Q: How can a nanobody grip a site where greasy side chains lie among acidic ones, which are costly to bury without polar partners? The target is thymidylate synthase from Cytophagales, possibly just one domain.

Target: MSTKYKLSDQQVSTSFSEESVILNHTKGTYYNLNEVGTLIWNVLQKQEADAPFLAEKVAEEYDVSAHECLPDIQSVLDDLVNEQLVEKIQ

Starting nanobody: EVQLVESGGGLVQPGRSLTLSCAASGFTVGLSSMGWYRQAPGKQRELVAAISRDKINYADSVKGRFTISRDNAKNSIYLQMNSLRPEDTALYYCAAKLGYGIYDKTYWGQGTQVTVSS

In silico complex, binder last:
């Protein structure tokens, strides 16, 4: 039912600790992800996921509920799609 | 839309206390790095206190007198200012960097004035 997301082929990235650096090699732009963005990115490196699943993963690490942070997660997913770093599936 | 609204400023005598509040909307405070900055007339804006998931930092000039805190249920941060001095007079701003944002952006409130004078 929910839209799933996966990493785009138009990027390369490296992650260390709680940060990530991403290059969109088609546009030639660099992006830096902070702690929460990196958590989301790391999940997507291992599997396709929808926003509710990602929100649950964030709630495991932060003192927030998955329901509270779902809009935040959707917002970052929308930005990642807009920058062609992530793609919607289905 | 991200918004930060500061309140609690005012005119107080030296040695007294004030509590500043910053109410956030459009993002979850618990997922972000938040802080208080201040700017006195003719001076550069400077960090006063910052709070993230695991860390709190203070400027040397306010250590032991000011305390930053976060209330996730109210989506707010606070600055308790004790033992106020004339040199604490400034416009105080709430600031946020979202922990999930992919754009390098700091969000700022409009500021609340603190004046410490006899």
């Amino acid at each position: 039912m929910s839209t799933k997301y996966k990493l785009s082929d138009q990027q390369v990235s490296t992650s260390f600790s709680e940060e990530s650096v991403i290059l969109n090699h088609t546009k030639g732009t660099y992006y830096n992800l902070n702690e929460v963005g990196t958590l989301i990115w790391n999940v997507l490196q291992k599997q396709e996921a929808d926003a509710p699943f990602l929100a649950e993963k964030v709630a495991e690490e932060y003192d927030v509920s998955a329901h509270e942070c779902l809009p935040d997660i959707q917002s970052v997913l929308d930005d990642l799609v807009n920058e062609q770093l992530v793609e919607k599936i289905q | 839309e991200v918004q930060l609204v500061e309140s609690g400023g005012g005119l107080v005598q030296p040695g007294r206390s004030l509590t500043l509040s910053c109410a956030a909307s459009g993002f979850t405070v618990g997922l972000s790095s938040m802080g208080w900055y201040r700017q006195a007339p003719g001076k550069q804006r400077e960090l006063v206190a910052a709070i993230s998931r695991d860390k709190i930092n203070y400027a040397d000039s306010v250590k032991g007198r000011f305390t930053i805190s976060r209330d996730n249920a109210k989506n707010s941060i606070y600055l308790q200012m004790n033992s106020l001095r004339p040199e604490d007079t400034a416009l105080y701003y709430c600031a946020a960097k979202l922990g999930y944002g992919i754009y390098d952006k700091t969000y700022w409130g409009q500021g609340t004035q603190v004046t410490v004078s006899s």

A: Initially, binder Leu31 in CDR1 and Tyr100 and Ile102 in CDR3 cover nonpolar surface, while binder Thr28, Arg53 and Tyr103 pair with target Asp72, Glu18 and Glu83, respectively. Numbering is sequential along each chain. All structures and outcomes here are computed; nothing has been made or measured.

Q: True or false: Gly99Thr binds less tightly than the starting design.

A: True, by prediction. Binder Gly99 forms backbone hydrogen bonds with target Val36 and Gly37. Threonine loses them, and binder Leu98 loses its bond to target Asn34. Branching beside the backbone may obstruct this close approach.

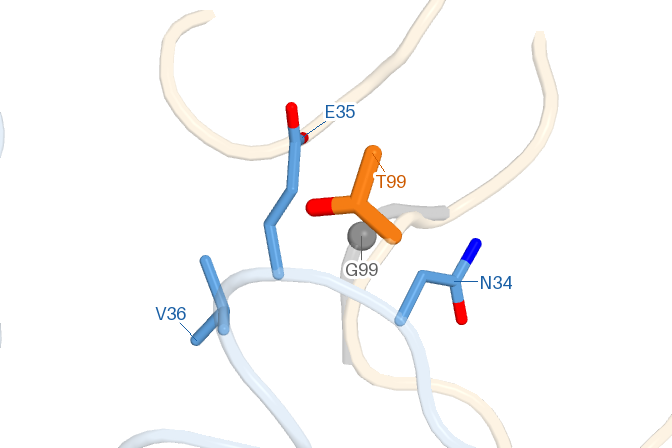
Gly99Thr near target Asn34, Glu35 and Val36, with the old residue gray, the new orange and the target blue. Throughout, dashed lines are the polar contacts of just the one model drawn; the text counts only contacts that most of the models share.

Q: Is Phe27Ile + Arg53Tyr + Gly99Ala + Ile102Phe tolerated without loss of affinity?

A: No, predicted affinity falls. The binder shifts, its salt bridge to target Glu18 disappears, and its residue 102 leaves the patch around target Leu33 and Leu80 for target Tyr31. No single edit can be blamed.

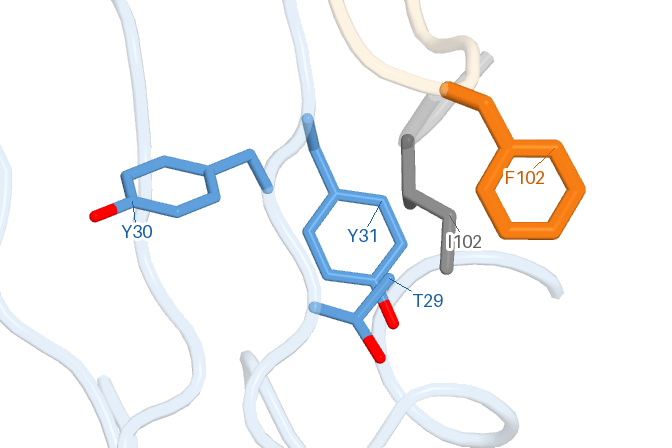
Ile102Phe near target Thr29, Tyr30 and Tyr31, with the old binder overlaid on the new pose.

Q: Suppose Thr28Lys + Gly30Trp + Leu98Ser + Tyr103Asn is introduced. What happens?

A: Binding is expected to weaken greatly. The edits remove side chains that hydrogen-bond to target Asp72 and Glu83, but the variant cannot be placed reliably, so its contacts are unknown.

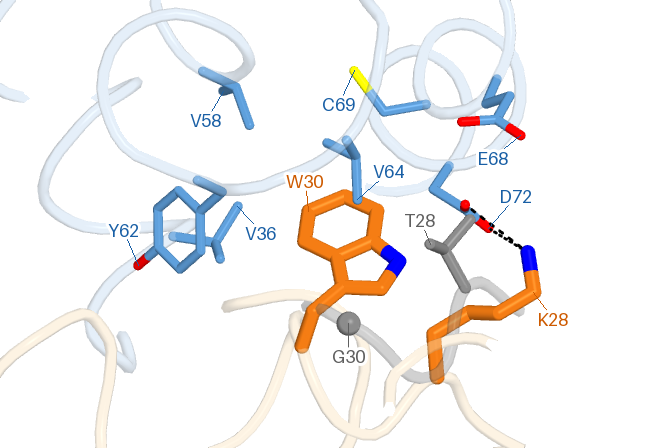
Gly30Trp and Thr28Lys near target Tyr62, Val64, Glu68 and Asp72.

Q: If Ile56Thr + Gly99Asn + Gly101Ser + Tyr103Phe is the only difference, does binding remain the same?

A: No, predicted binding increases, making this the running best. Binder Asn99 rests against target Val36 and keeps the backbone bond to Gly37. Binder Phe103 still covers target Asp79 and Glu83 without tyrosine's hydrogen bond. Binder Ser101 only grazes the target and Thr56 makes no lasting contact. The credit cannot be divided.

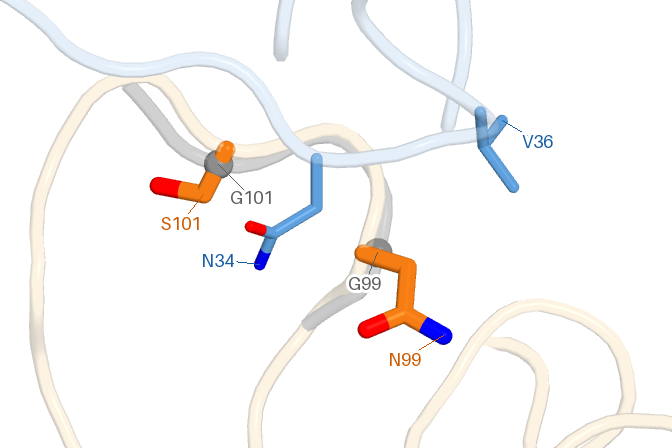
Gly99Asn and Gly101Ser near target Asn34 and Val36.

Q: True or false: Asn99Gln binds less tightly than the running best.

A: False; modelled binding is roughly equal, so Asn99 stays. The longer amide reaches target Asn34 and the backbone bonds to both Val36 and Gly37, without evident benefit.

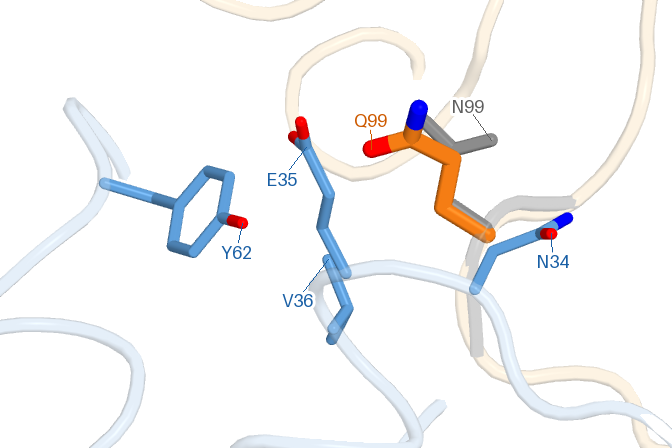
Asn99Gln near target Asn34, Val36 and Tyr62.

Q: Is Thr28Lys + Ile102Thr tolerated?

A: No, predicted affinity drops sharply, and no dependable pose emerges. The binder gives up both a hydroxyl bonded to target Asp72 and a hydrophobic side chain against target Tyr31, Leu33 and Leu80. Either loss could matter.

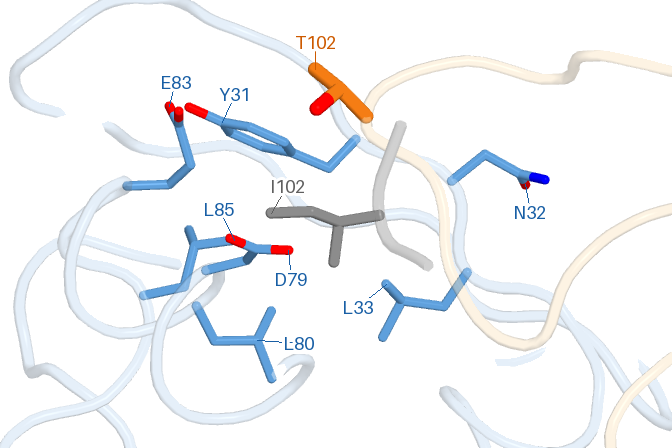
Ile102Thr near target Tyr31, Leu33 and Leu80.

Q: Suppose Ser101Pro is introduced. What happens?

A: Predicted binding becomes far weaker. Where serine only brushes the surface, proline presses against target Leu33 and Leu80, but binder Asn99 loses its backbone bond to target Gly37. The rigid ring may distort the loop.

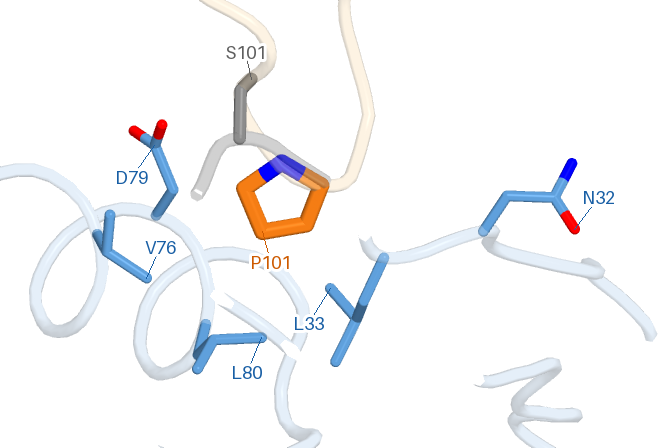
Ser101Pro near target Asn32, Leu33 and Leu80.

Q: With Arg53His alone, does binding remain the same?

A: Yes, approximately, in the prediction, and Arg53 stays. Histidine loses this CDR2 residue's hydrogen bond to the backbone of target Glu61 but still lies against Tyr62, suggesting that bond is dispensable.

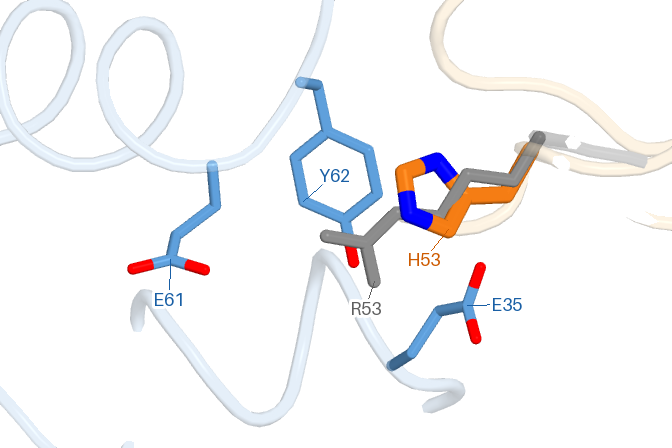
Arg53His near target Glu35, Glu61 and Tyr62.

Q: True or false: Ser101Asp binds less tightly.

A: False; it is predicted to bind more tightly and becomes the running best. Aspartate sits near target Asp79, where like charges should repel. Elsewhere, binder Thr28 trades packing against target Glu68 for a hydrogen bond to its backbone. These contacts do not clearly explain the gain.

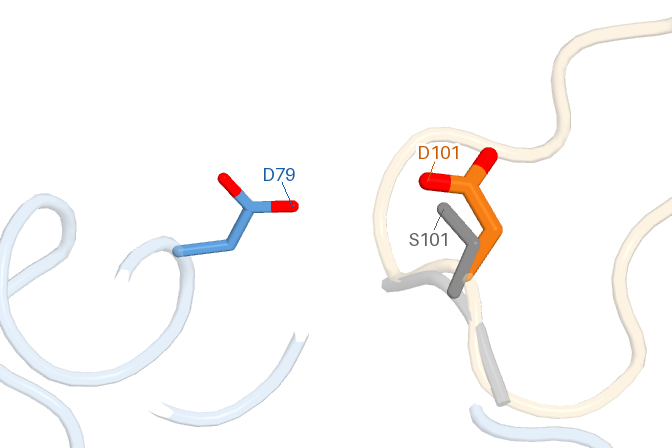
Ser101Asp near target Asp79.

Q: Is Leu31Asp + Asn99Val tolerated?

A: No, much of the computed affinity is lost. Binder Leu31 nestles among target Val36, Val58, Tyr62 and Val64, beside Asp72; aspartate holds none of them, plausibly because burying charge there is costly. The binder shifts, and its Val99 lacks the backbone bonds to target Val36 and Gly37. Both edits may contribute.

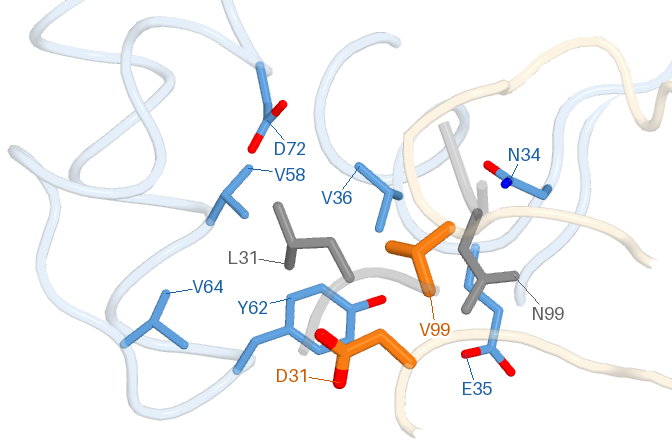
Asn99Val and Leu31Asp near target Val36, Val58, Tyr62 and Asp72.

Q: Suppose the next trial introduces Phe27His + Ser52Met + Arg53Thr + Phe103Tyr. What happens?

A: Binding is expected to weaken. Binder residue 53 exchanges its salt bridge with target Glu18 and bond to Glu61 for a hydrogen bond to Glu35. Binder Tyr103 regains its bond to target Glu83, while binder His27 and Met52 make little or no contact. The lost charge is one possible cause.

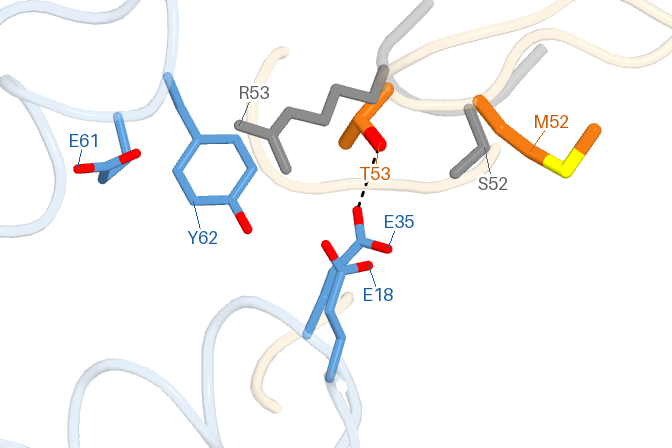
Arg53Thr and Ser52Met near target Glu18, Glu35, Glu61 and Tyr62.

Q: If Ile102Thr is the only difference, does binding remain the same?

A: No, predicted binding decreases steeply, leaving no trustworthy pose. Isoleucine contacts target Tyr31, Leu33, Asp79, Leu80 and Glu83. Smaller, polar threonine probably cannot fill this partly greasy patch, and here the edit stands alone.

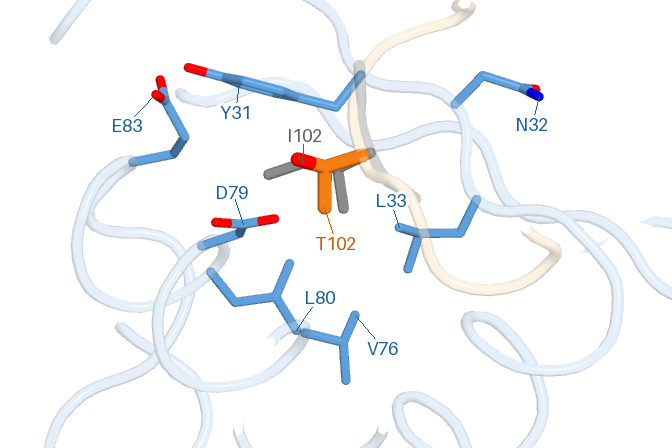
Ile102Thr near target Tyr31, Leu33, Leu80 and Glu83.

Q: True or false: Phe27His + Arg53Ile + Asn99Leu + Tyr100Ala binds less tightly.

A: True, far less tightly by prediction. Binder Ala100 still touches target Val36 and Val76 but loses tyrosine's hydrogen bond to Asp72, and binder Ile53 cannot pair with target Glu18. Binder Leu99 preserves the backbone bonds. The lost polar contacts are plausible causes, though neither is isolated.

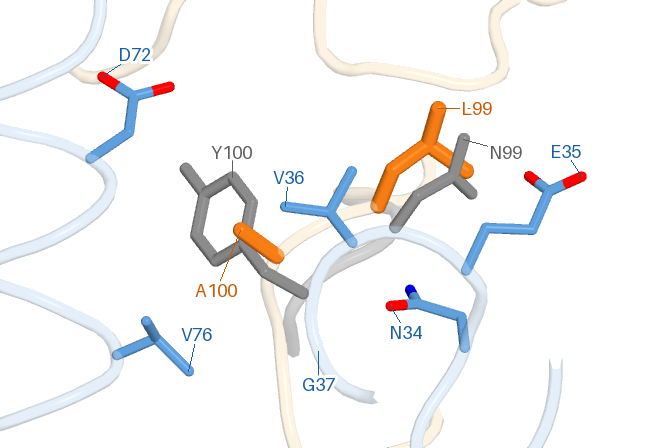
Asn99Leu and Tyr100Ala near target Val36, Gly37, Asp72 and Val76.

Q: Is Phe27Lys + Asn99Gln tolerated?

A: No, modelled affinity falls heavily, and the pose is uncertain. Asn99Gln alone is neutral in an earlier background, so suspicion falls on Phe27Lys. Binder Phe27 hardly reaches target Asp72; its ring may instead support CDR1's shape.

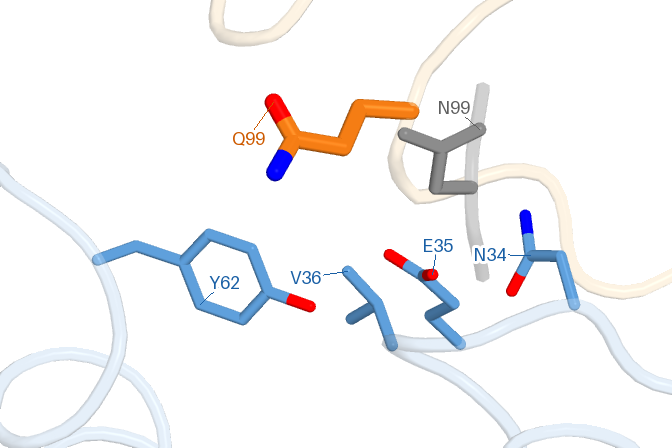
Asn99Gln near target Asn34, Glu35 and Val36.

Q: Suppose Ser32Ala + Asn99Leu is introduced. What happens?

A: Predicted binding improves, and both edits enter the running best. Binder Leu99 keeps the backbone bonds to target Val36 and Gly37 and offers Val36 a nonpolar neighbour. The backbones of binder Leu98 and Tyr100 gain bonds to target Asn34. Binder residue 32 has no stable contact before or after, but could help indirectly.

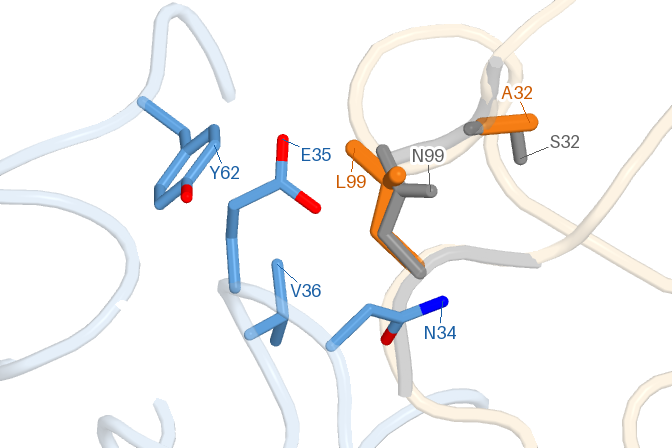
Asn99Leu and Ser32Ala near target Asn34, Val36 and Tyr62.

Q: With Arg53Asn + Leu99Lys + Ile102Trp + Phe103Lys, does binding remain the same?

A: No, computed binding decreases greatly. Binder Asn53 lacks arginine's salt bridges to target Glu18 and Glu61, binder Lys99 loses the bond to target Gly37, and binder Lys103 leaves target Asp79 and Glu83 despite its opposite charge. Binder Trp102 additionally reaches target Leu85, but individual effects are inseparable.

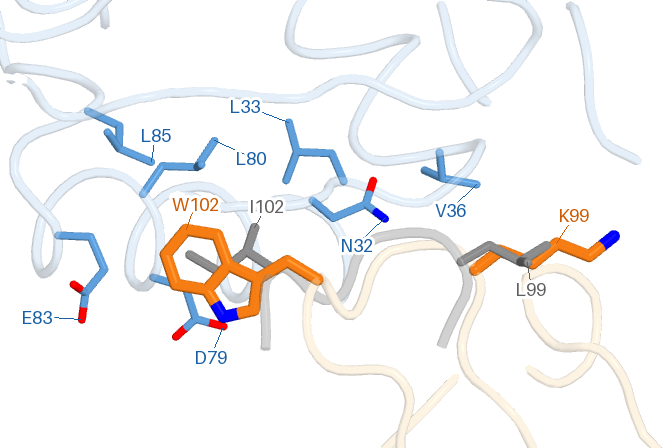
Ile102Trp and Leu99Lys near target Leu33, Val36, Leu80 and Leu85.

Q: True or false: Leu99Trp binds less tightly.

A: True, according to the prediction. Tryptophan retains the backbone bonds and adds contact with target Glu35 and Tyr62, but binder Arg53 loses its salt bridges to target Glu18 and Glu61. The large ring may crowd it.

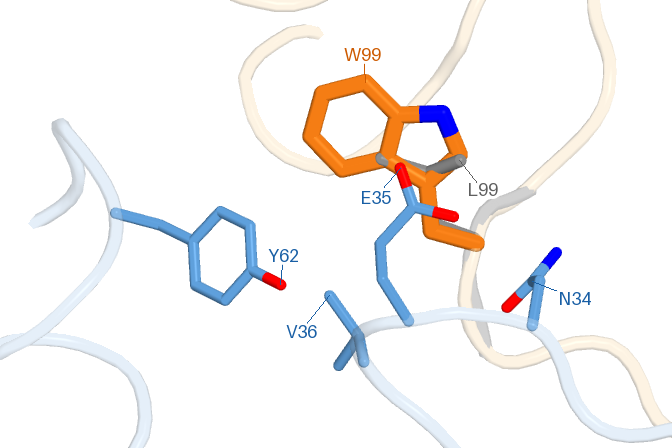
Leu99Trp near target Glu35, Val36 and Tyr62.

Q: Which design is best overall?

A: The one carrying Ser32Ala + Ile56Thr + Gly99Leu + Gly101Asp + Tyr103Phe. It is predicted to bind far better than the start, with a confidently modelled interface.

Final nanobody: EVQLVESGGGLVQPGRSLTLSCAASGFTVGLASMGWYRQAPGKQRELVAAISRDKTNYADSVKGRFTISRDNAKNSIYLQMNSLRPEDTALYYCAAKLLYDIFDKTYWGQGTQVTVSS

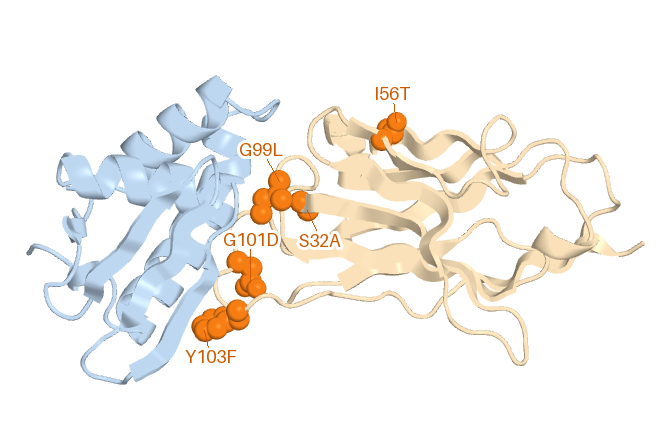
The final complex, with the target pale blue, the binder pale orange and the changed side chains as orange spheres.

Q: What does this target want from a binder?

A: The predictions favor a CDR3 whose residues 98 to 100 hydrogen-bond through their backbone to target Asn34, Val36 and Gly37. In the binder, leucine, asparagine or glutamine suits position 99, aspartate suits 101, and an aromatic ring suits 103. Hydrophobic Ile102 has the clearest support. Combined edits also point to keeping binder Phe27, Leu31 for nonpolar packing, and Thr28 and Tyr100 as hydroxyl partners for target Asp72. Binder Arg53 complements nearby acids, although histidine does about as well in one background.

The predictions disfavor threonine or tryptophan at binder position 99, proline at 101, threonine at 102 and, less certainly, charges at 27, 28 and 31. Extra packing does not appear to pay when it displaces existing hydrogen bonds or salt bridges.